The target is [ribosomal protein bS18]-alanine N-acetyltransferase from Betaproteobacteria.

Target sequence: MSSVPSPIPQFEAAPPPVQKLYFYRMQATDISDVLAIENDVYPFPWTRGNFLDSINSGYETWILRDGSGALNGYFLLMPSVDDAHLLNITVHRDLQGQGIGLLLLDKAKAIAQERKLEAILLEVRPSNTRAEKIYRRYGFSRIGVRKGYYPAPNNQREDALVMKLAL

Starting nanobody, numbered sequentially along the chain: EVQLVESGGGLVQAGGSLRLSCAASGFTTSIDNAYWYRQAPGKEREWVAAIDKDGKTRYADSVKGRFTISRDNSKNTVYLQMNSLKPEDTAVYYCNVNNYEDPFPVYTYWGQGTQVTVSS

Modelled complex:
């Protein structure tokens, strides 16, 4: 636990030497915890309805909690005929840079492989260079652009980079 | 008790080489996925290299062609061979191992880190 008396940006605390983490399927009762992270991390967060719709549609919706029950991160993966779409993948802001994103990606990949799918697709904002770098390092490659896909400040739009991980 | 112990760090001139080792003890099974991370002063910890249980490797663009991750499962040891070192490679290097049990749990292990300093 880090005590930081400052508005100055701080780097993430060092992870503990050993940690047990638990994957669960996301339930409606988890959504308040999910929204707390979602609203903290994104300027244009998903709504409660978006998460409920994903659960009710039967998508692969997963959360990662630690041994205390604290939510570390989550992802939503929509399988289709030949591939899966990673709709949302999010790590708690204070835990970024500690390998949690890799754990989430590994789980999503395992699910897609178990379903015999050919690829995972995702969209990412060009302005989110940190996420794009993580995806490239994981093995995603850029395959296209969707013009004006994302909302942006002042009623503007931002393009989406489309990336693909072959399985 | 499971422990990861890194070794092999030190001071080296630019263009030189170092080999880092990460010895895992106390594991009852073989390592699933292994990673090297690094953290320079004032920067976020970043992923450098990965090797999975099948030996497939991945690298950050900044080290591709210069660094090689490898593993020796008989010794539960992971290595990072670092060649053509640059001052921007100066950082504390951390070993990370993830072992997965489905449906419970995933274990994450981190070493204490080893300092690499590359002088110009």
């Amino acid at each position: 636990m880090s005590s930081v008396p400052s508005p100055i940006p701080q780097f993430e605390a060092a992870p503990p030497p050993v940690q047990k983490l638990y994957f669960y399927r996301m339930q409606a009762t988890d959504i308040s915890d999910v929204l707390a992270i979602e609203n903290d991390v994104y300027p244009f967060p998903w709504t409660r309805g978006n998460f409920l719709d994903s659960i009710n549609s039967g998508y692969e919706t997963w959360i990662l909690r630690d041994g205390s029950g604290a939510l570390n991160g989550y992802f939503l993966l929509m399988p289709s005929v030949d591939d899966a779409h990673l709709l949302n993948i999010t790590v708690h802001r204070d835990l970024q840079g500690q390998g949690i994103g890799l754990l989430l990606l590994d789980k999503a990949k395992a699910i897609a492989q178990e379903r015999k799918l050919e690829a995972i697709l995702l969209e990412v904002r060009p302005s989110n260079t940190r996420a794009e770098k993580i995806y490239r390092r994981y093995g995603f490659s850029r395959i296209g652009v969707r013009k004006g896909y994302y909302p942006a400040p002042n009623n503007q739009r931002e393009d989406a980079l489309v990336m693909k991980l072959a399985l | 008790e499971v422990q990861l112990v890194e070794s092999g760090g030190g001071l080296v001139q630019a263009g030189g080489s170092l080999r880092l080792s990460c010895a895992a003890s106390g594991f009852t099974t073989s390592i699933d996925n292994a990673y090297w991370y690094r953290q320079a002063p004032g920067k976020e910890r970043e992923w450098v290299a990965a090797i999975d249980k099948d030996g497939k490797t991945r690298y950050a663009d900044s080290v591709k062609g210069r660094f090689t991750i490898s593993r020796d499962n008989s010794k539960n040891t992971v290595y990072l061979q670092m060649n053509s070192l640059k001052p921007e490679d100066t950082a504390v290097y951390y070993c990370n191992v993830n072992n997965y049990e489905d449906p419970f749990p995933v274990y994450t292990y981190w070493g204490q880190g080893t300092q690499v300093t590359v002088s110009s």

All structures and changes in binding described here are computer predictions, not lab measurements.

Round 1 puts leucine in place of Asn98, in the binder's CDR3 loop, and predicted affinity is much lower. In the starting design, Asn98 rests against Leu103 on a target helix. Leucine might seem a natural partner for another leucine, yet the mutant has no reliable docked structure, and the old contact alone does not explain why.

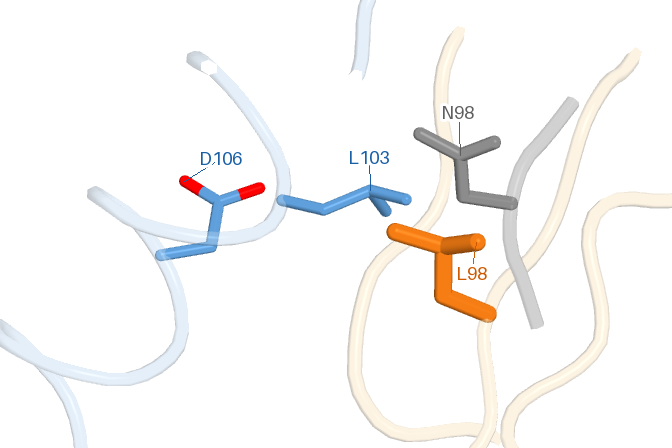
Leucine in place of Asn98 near target Leu103 and Asp106, with the old side chain in gray, the new one in orange and the target's residues in blue. The close-ups each come from a single predicted structure, whose polar contacts are dashed; only those that persist from model to model count as bonds in the text.

Round 2 tries alanine in place of Arg58 in CDR2. The mutant comes out far behind in the prediction. Arg58 lies against target Tyr138, though also near the like charge of target Lys109. With alanine, no convincing complex forms, which suggests that the long side chain contributes more than any repulsion costs.

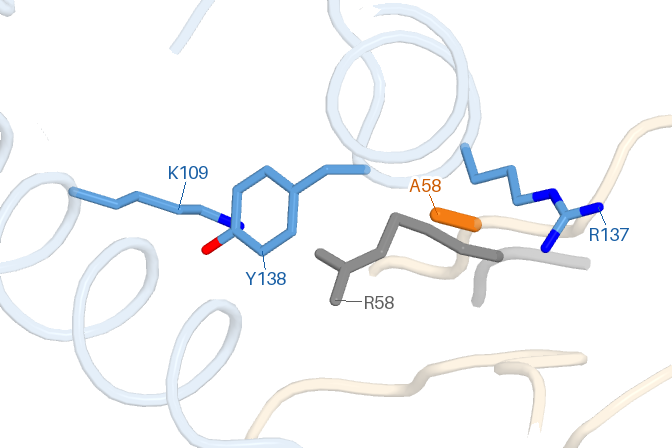
Alanine in place of Arg58, with target Lys109, Arg137 and Tyr138.

Round 3 combines leucine in place of Asn98 with leucine in place of Tyr109, both in CDR3. Predicted binding is sharply reduced. The original residues touch target Leu103 and Val18, respectively, while the double mutant cannot be placed with confidence. Since Leu98 was already damaging alone, this says little about position 109.

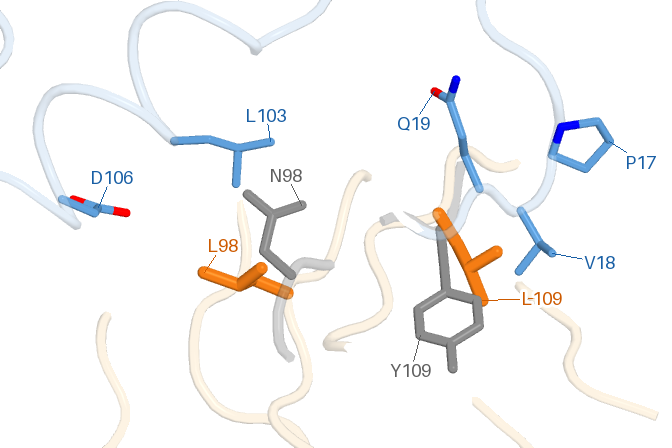
Leucines in place of Asn98 and Tyr109, laid onto the earlier design's pose beside target Val18 and Leu103.

In round 4, phenylalanine in place of Tyr100 in CDR3 underperforms in silico. The tyrosine leans on target Leu103 and hydrogen-bonds to target Asp106. Phenylalanine keeps the ring but lacks the hydroxyl, and the binding mode becomes uncertain, so that polar contact probably helps in the starting design.

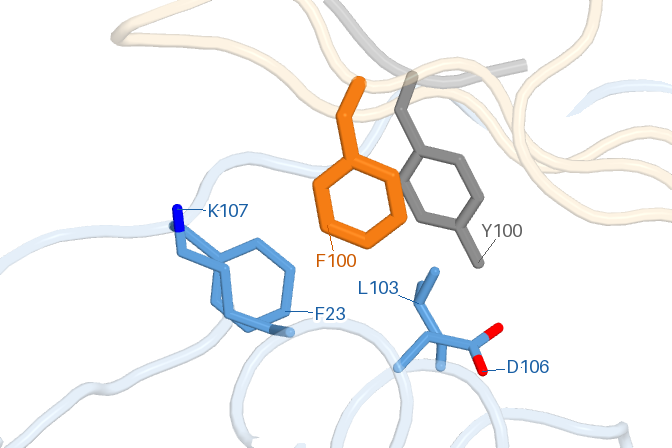
Phenylalanine in place of Tyr100, with target Phe23, Leu103, Asp106 and Lys107.

Round 5 places lysine at the same position, in place of Tyr100, and predicted affinity is far lower. Lysine could in principle pair with target Asp106, but no dependable complex emerges to support that idea. A flexible, charged chain appears to be a poor substitute for a ring beside target Leu103.

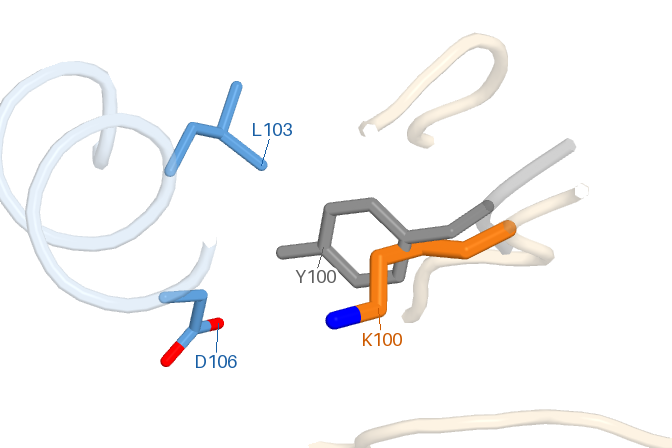
Lysine in place of Tyr100, laid onto the earlier design's pose near target Leu103 and Asp106.

Round 6 brings leucine in place of Tyr35 in CDR1, and predicted binding is greatly improved. Tyr35 sat against target Leu102 and hydrogen-bonded to target Asp106. The leucine only grazes Leu102, while the binder's Tyr100 now settles against Asp106. A smaller nonpolar residue may let its neighbors fit this helix better, although its own slight contact hardly accounts for so large a gain. Leu35 joins the parent sequence, the running best on which further mutations are made.

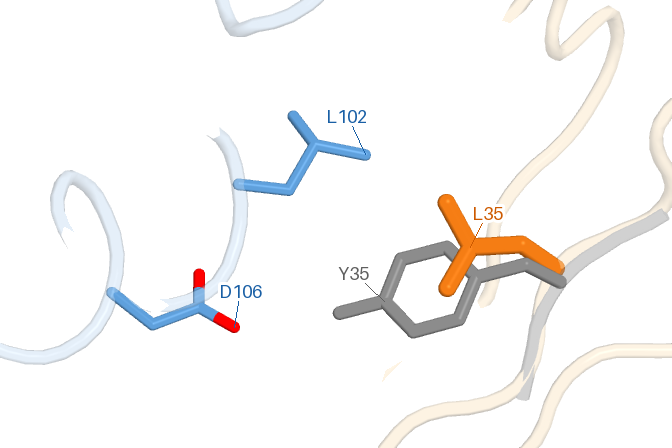
Leucine in place of Tyr35, with target Leu102 and Asp106.

With aspartate in place of Phe104 in CDR3, round 7 comes out ahead in the prediction. In the current parent sequence, Phe104 has no consistent contact with the target, whereas the aspartate lies against target Tyr22. Nearby, binder Val106 shifts its packing from target Leu21 to Phe23, and binder Thr108 loses its packing against target Leu103. Trading an idle hydrophobic ring for a small polar group may help the loop resettle. Asp104 is carried forward.

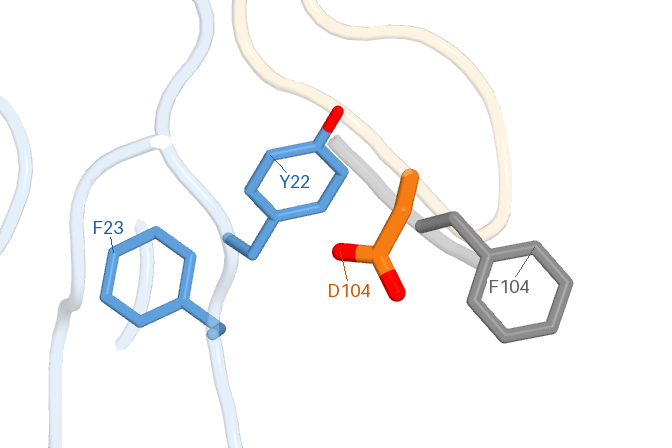
Aspartate in place of Phe104, with target Tyr22 and Phe23.

Round 8 tests glycine in place of Arg58, and predicted affinity is lower. Here the arginine both touches target Tyr138 and hydrogen-bonds to its backbone. Glycine does neither. The binder's framework also loosens around target Arg137, losing a backbone hydrogen bond from Trp47 and packing from Ala60, so Arg58 may help to seat this whole patch.

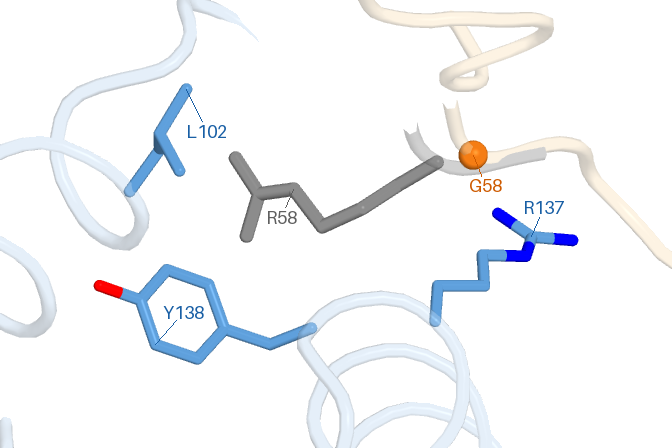
Glycine in place of Arg58, with target Leu102, Arg137 and Tyr138.

In round 9, phenylalanine in place of Thr108 in CDR3 underperforms badly in silico. Thr108 forms a main-chain hydrogen bond with Gln19 on a target strand. The mutant yields no trustworthy arrangement of the two proteins, perhaps because a large ring is hard to accommodate where the backbones run so close.

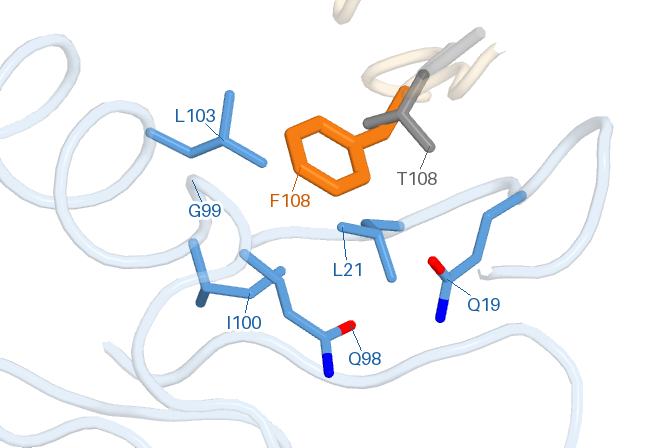
Phenylalanine in place of Thr108, with target Gln19, Leu21, Gln98 and Leu103.

Round 10 puts histidine in place of Asp104, and predicted binding is reduced. The aspartate's contact with target Tyr22 gives way to a glancing touch between histidine and target Phe23. That looser fit may explain the loss in this version of the loop, and the parent sequence keeps Asp104.

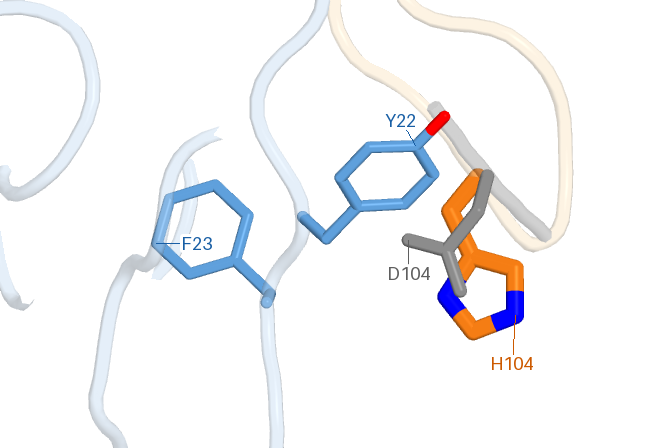
Histidine in place of Asp104, with target Tyr22 and Phe23.

Alanine in place of Val106 in CDR3 leaves round 11 far behind in the prediction. Val106 pairs its backbone with that of target Leu21, while its side chain nestles against target Phe23 and Leu103. Alanine could make the same backbone bond, but no well-defined complex results. The likely cause is the missing hydrophobic bulk between the target's strand and helix.

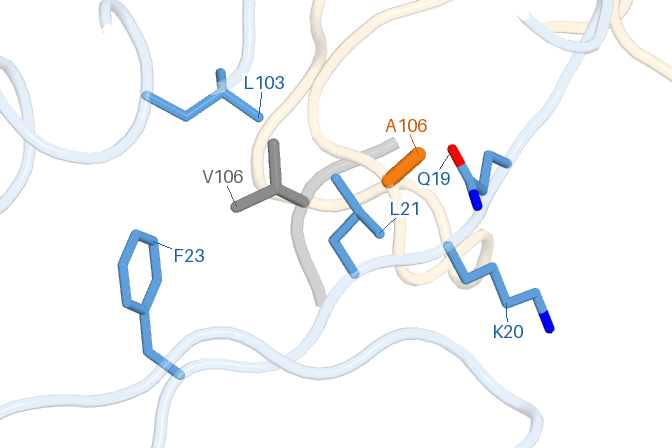
Alanine in place of Val106, laid onto the earlier design's pose beside target Leu21, Phe23 and Leu103.

Round 12 tries threonine in place of Val106. Predicted affinity is much lower, and the docking is again unresolved. Threonine has nearly the shape of valine, but exchanges a methyl group for a hydroxyl, which is costly to bury against target Phe23 and Leu103. Taken with the alanine result, this suggests that the position needs both enough volume and a nonpolar surface.

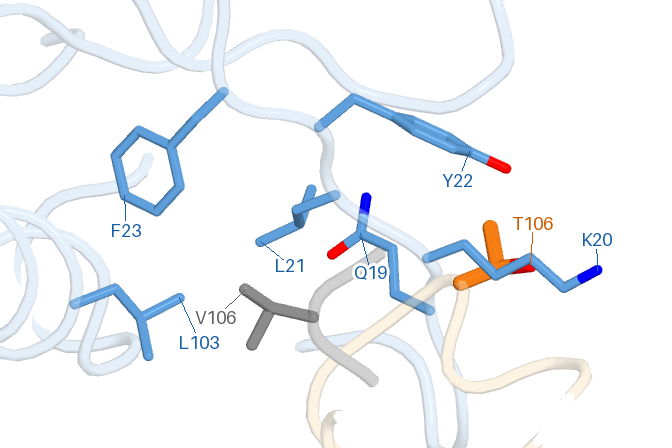
Threonine in place of Val106, laid onto the earlier design's pose beside target Leu21, Phe23 and Leu103.

Round 13 pairs proline in place of Ser30 in CDR1 with valine in place of Pro105 in CDR3. The double mutant outperforms the parent sequence in silico. Position 30 has no lasting target contact before or after, and Val105 lies against target Lys20 and Tyr22 just as the proline did.

The differences appear elsewhere. Binder Glu101 gains a salt bridge to target Lys20, binder Pro103 a backbone hydrogen bond to target Lys107, and binder Asp104 a main-chain pairing with target Phe23. Meanwhile, binder Asn33 loses its hydrogen bond to target Asp106, and binder Arg58 largely lets go of target Tyr138. Removing proline's constraint may let CDR3 follow the target strand further, but neither mutation is tested alone, so the credit cannot be assigned. Both enter the parent sequence.

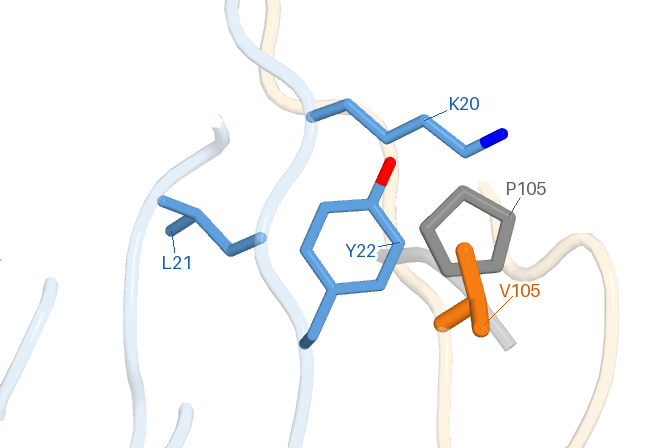
Valine in place of Pro105, with target Lys20, Leu21 and Tyr22.

Round 14 puts phenylalanine in place of Asp104, and predicted binding is essentially unchanged. By now, Asp104 touches target Phe23 and forms a salt bridge with target Lys107. Phenylalanine gives these up for contact with target Trp62, while preserving the main-chain bond to Phe23. The trade seems roughly even, implying that aspartate's earlier advantage depended on the surrounding sequence. Asp104 stays.

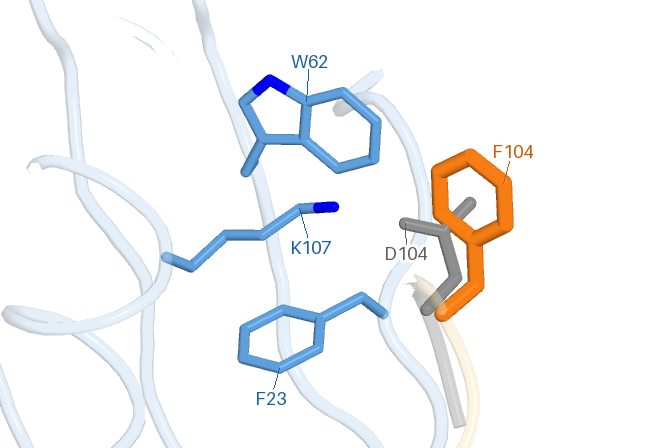
Phenylalanine in place of Asp104, with target Phe23, Trp62 and Lys107.

In round 15, tyrosine in place of Thr108 comes out far behind in the prediction. The tyrosine retains the backbone bond to target Gln19, reaches target Leu21, Ile100 and Leu103, and hydrogen-bonds to the backbone of target Gln98. Binder Tyr37 and Arg58 also gain contacts, with target Gly99 and Tyr138 respectively. However, target Arg137 loses its salt bridge with binder Glu46 and its hydrogen bond with binder Trp47. As with phenylalanine, the ring may be too bulky, shifting the nanobody at a cost that the new contacts do not repay.

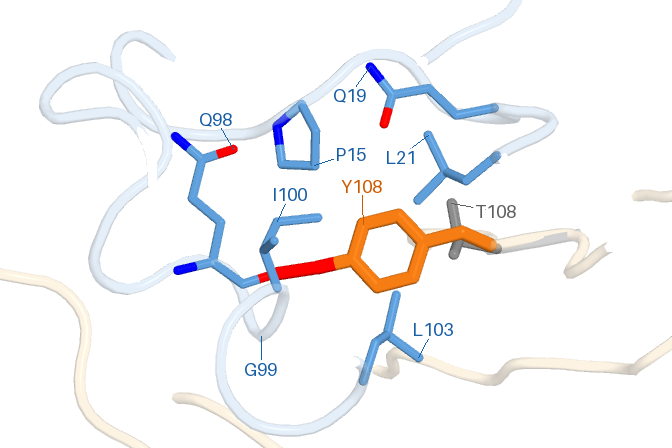
Tyrosine in place of Thr108, with target Gln19, Leu21, Gln98, Ile100 and Leu103.

Round 16 introduces lysine in place of Asn98, and predicted affinity is much lower. Lysine still touches target Leu103, and binder Arg58 regains its bond to the backbone of target Tyr138, but binder Leu35 loses its packing against target Leu102. Given the earlier leucine result, this spot plausibly suits a compact, neutral polar residue.

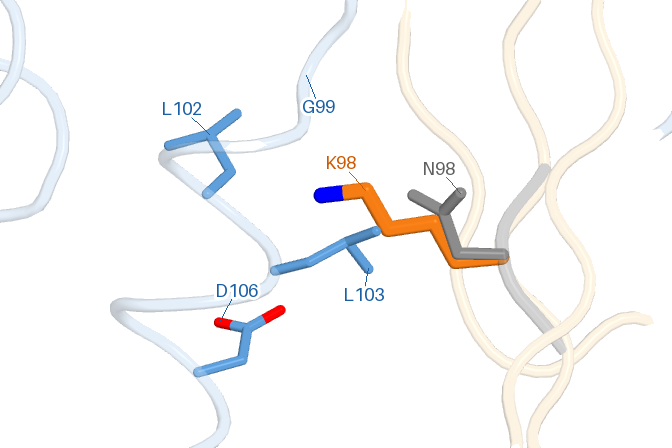
Lysine in place of Asn98, with target Gly99, Leu102, Leu103 and Asp106.

Round 17 combines lysine in place of Arg58 with phenylalanine in place of Tyr100. Predicted binding is reduced. Arg58 only brushes target Leu102 and Tyr138 at this stage; lysine hydrogen-bonds to the Tyr138 backbone but sits near the positive charge of target Lys109. Tyr100's light contacts with target Phe23, Leu103 and Asp106 shrink to Leu103 alone, and binder Asp104 stops packing against Phe23. Phenylalanine at 100 was unfavorable in the starting design, but either mutation could be responsible here.

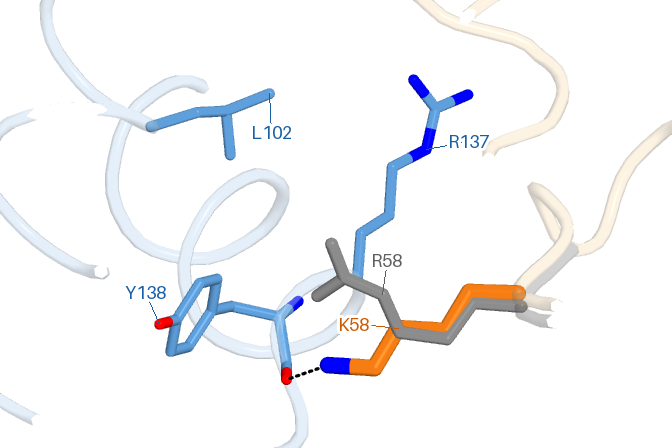
Lysine in place of Arg58, with target Leu102, Arg137 and Tyr138.

The best design overall is the parent sequence from round 13, carrying Pro30, Leu35, Asp104 and Val105. Its predicted affinity is much higher than that of the starting nanobody, and its interface is modelled with confidence.

Final sequence: EVQLVESGGGLVQAGGSLRLSCAASGFTTPIDNALWYRQAPGKEREWVAAIDKDGKTRYADSVKGRFTISRDNSKNTVYLQMNSLKPEDTAVYYCNVNNYEDPDVVYTYWGQGTQVTVSS

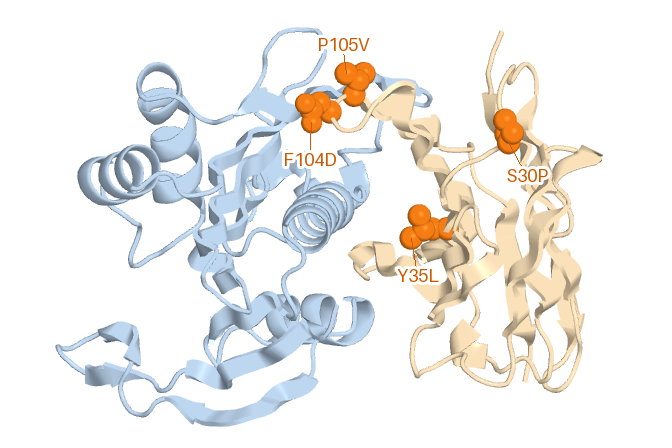
The whole final complex, with the target in pale blue, the binder in pale orange and the side chains that differ from the start as orange spheres.

Against this target, the predictions favor a CDR3 that runs along the target's strand, with binder residues 104, 106 and 108 pairing their backbones with target Phe23, Leu21 and Gln19. Position 106 does best with nonpolar valine, and position 108 with compact threonine. Position 104 accepts aspartate or phenylalanine once Pro30 and Val105, favored as a pair, are present. Facing the target helix that bears Leu102, Leu103 and Asp106, the preferred binder residues are leucine at 35, asparagine at 98 and tyrosine at 100.

The framework carries part of the modelled interface too. Its acidic Glu44 and Glu46 meet target Arg130, Lys133 and Arg137, its Trp47 lies against Arg137, and its Trp110 against target Pro15 and Gln98, though none of these was mutated. In neighboring CDR2, arginine remains the preferred residue at 58. The predictions argue against cutting that arginine down to alanine or glycine, shrinking Val106 or making it polar, putting leucine or lysine at 98, and adding an aromatic ring at 108, even when it makes new contacts.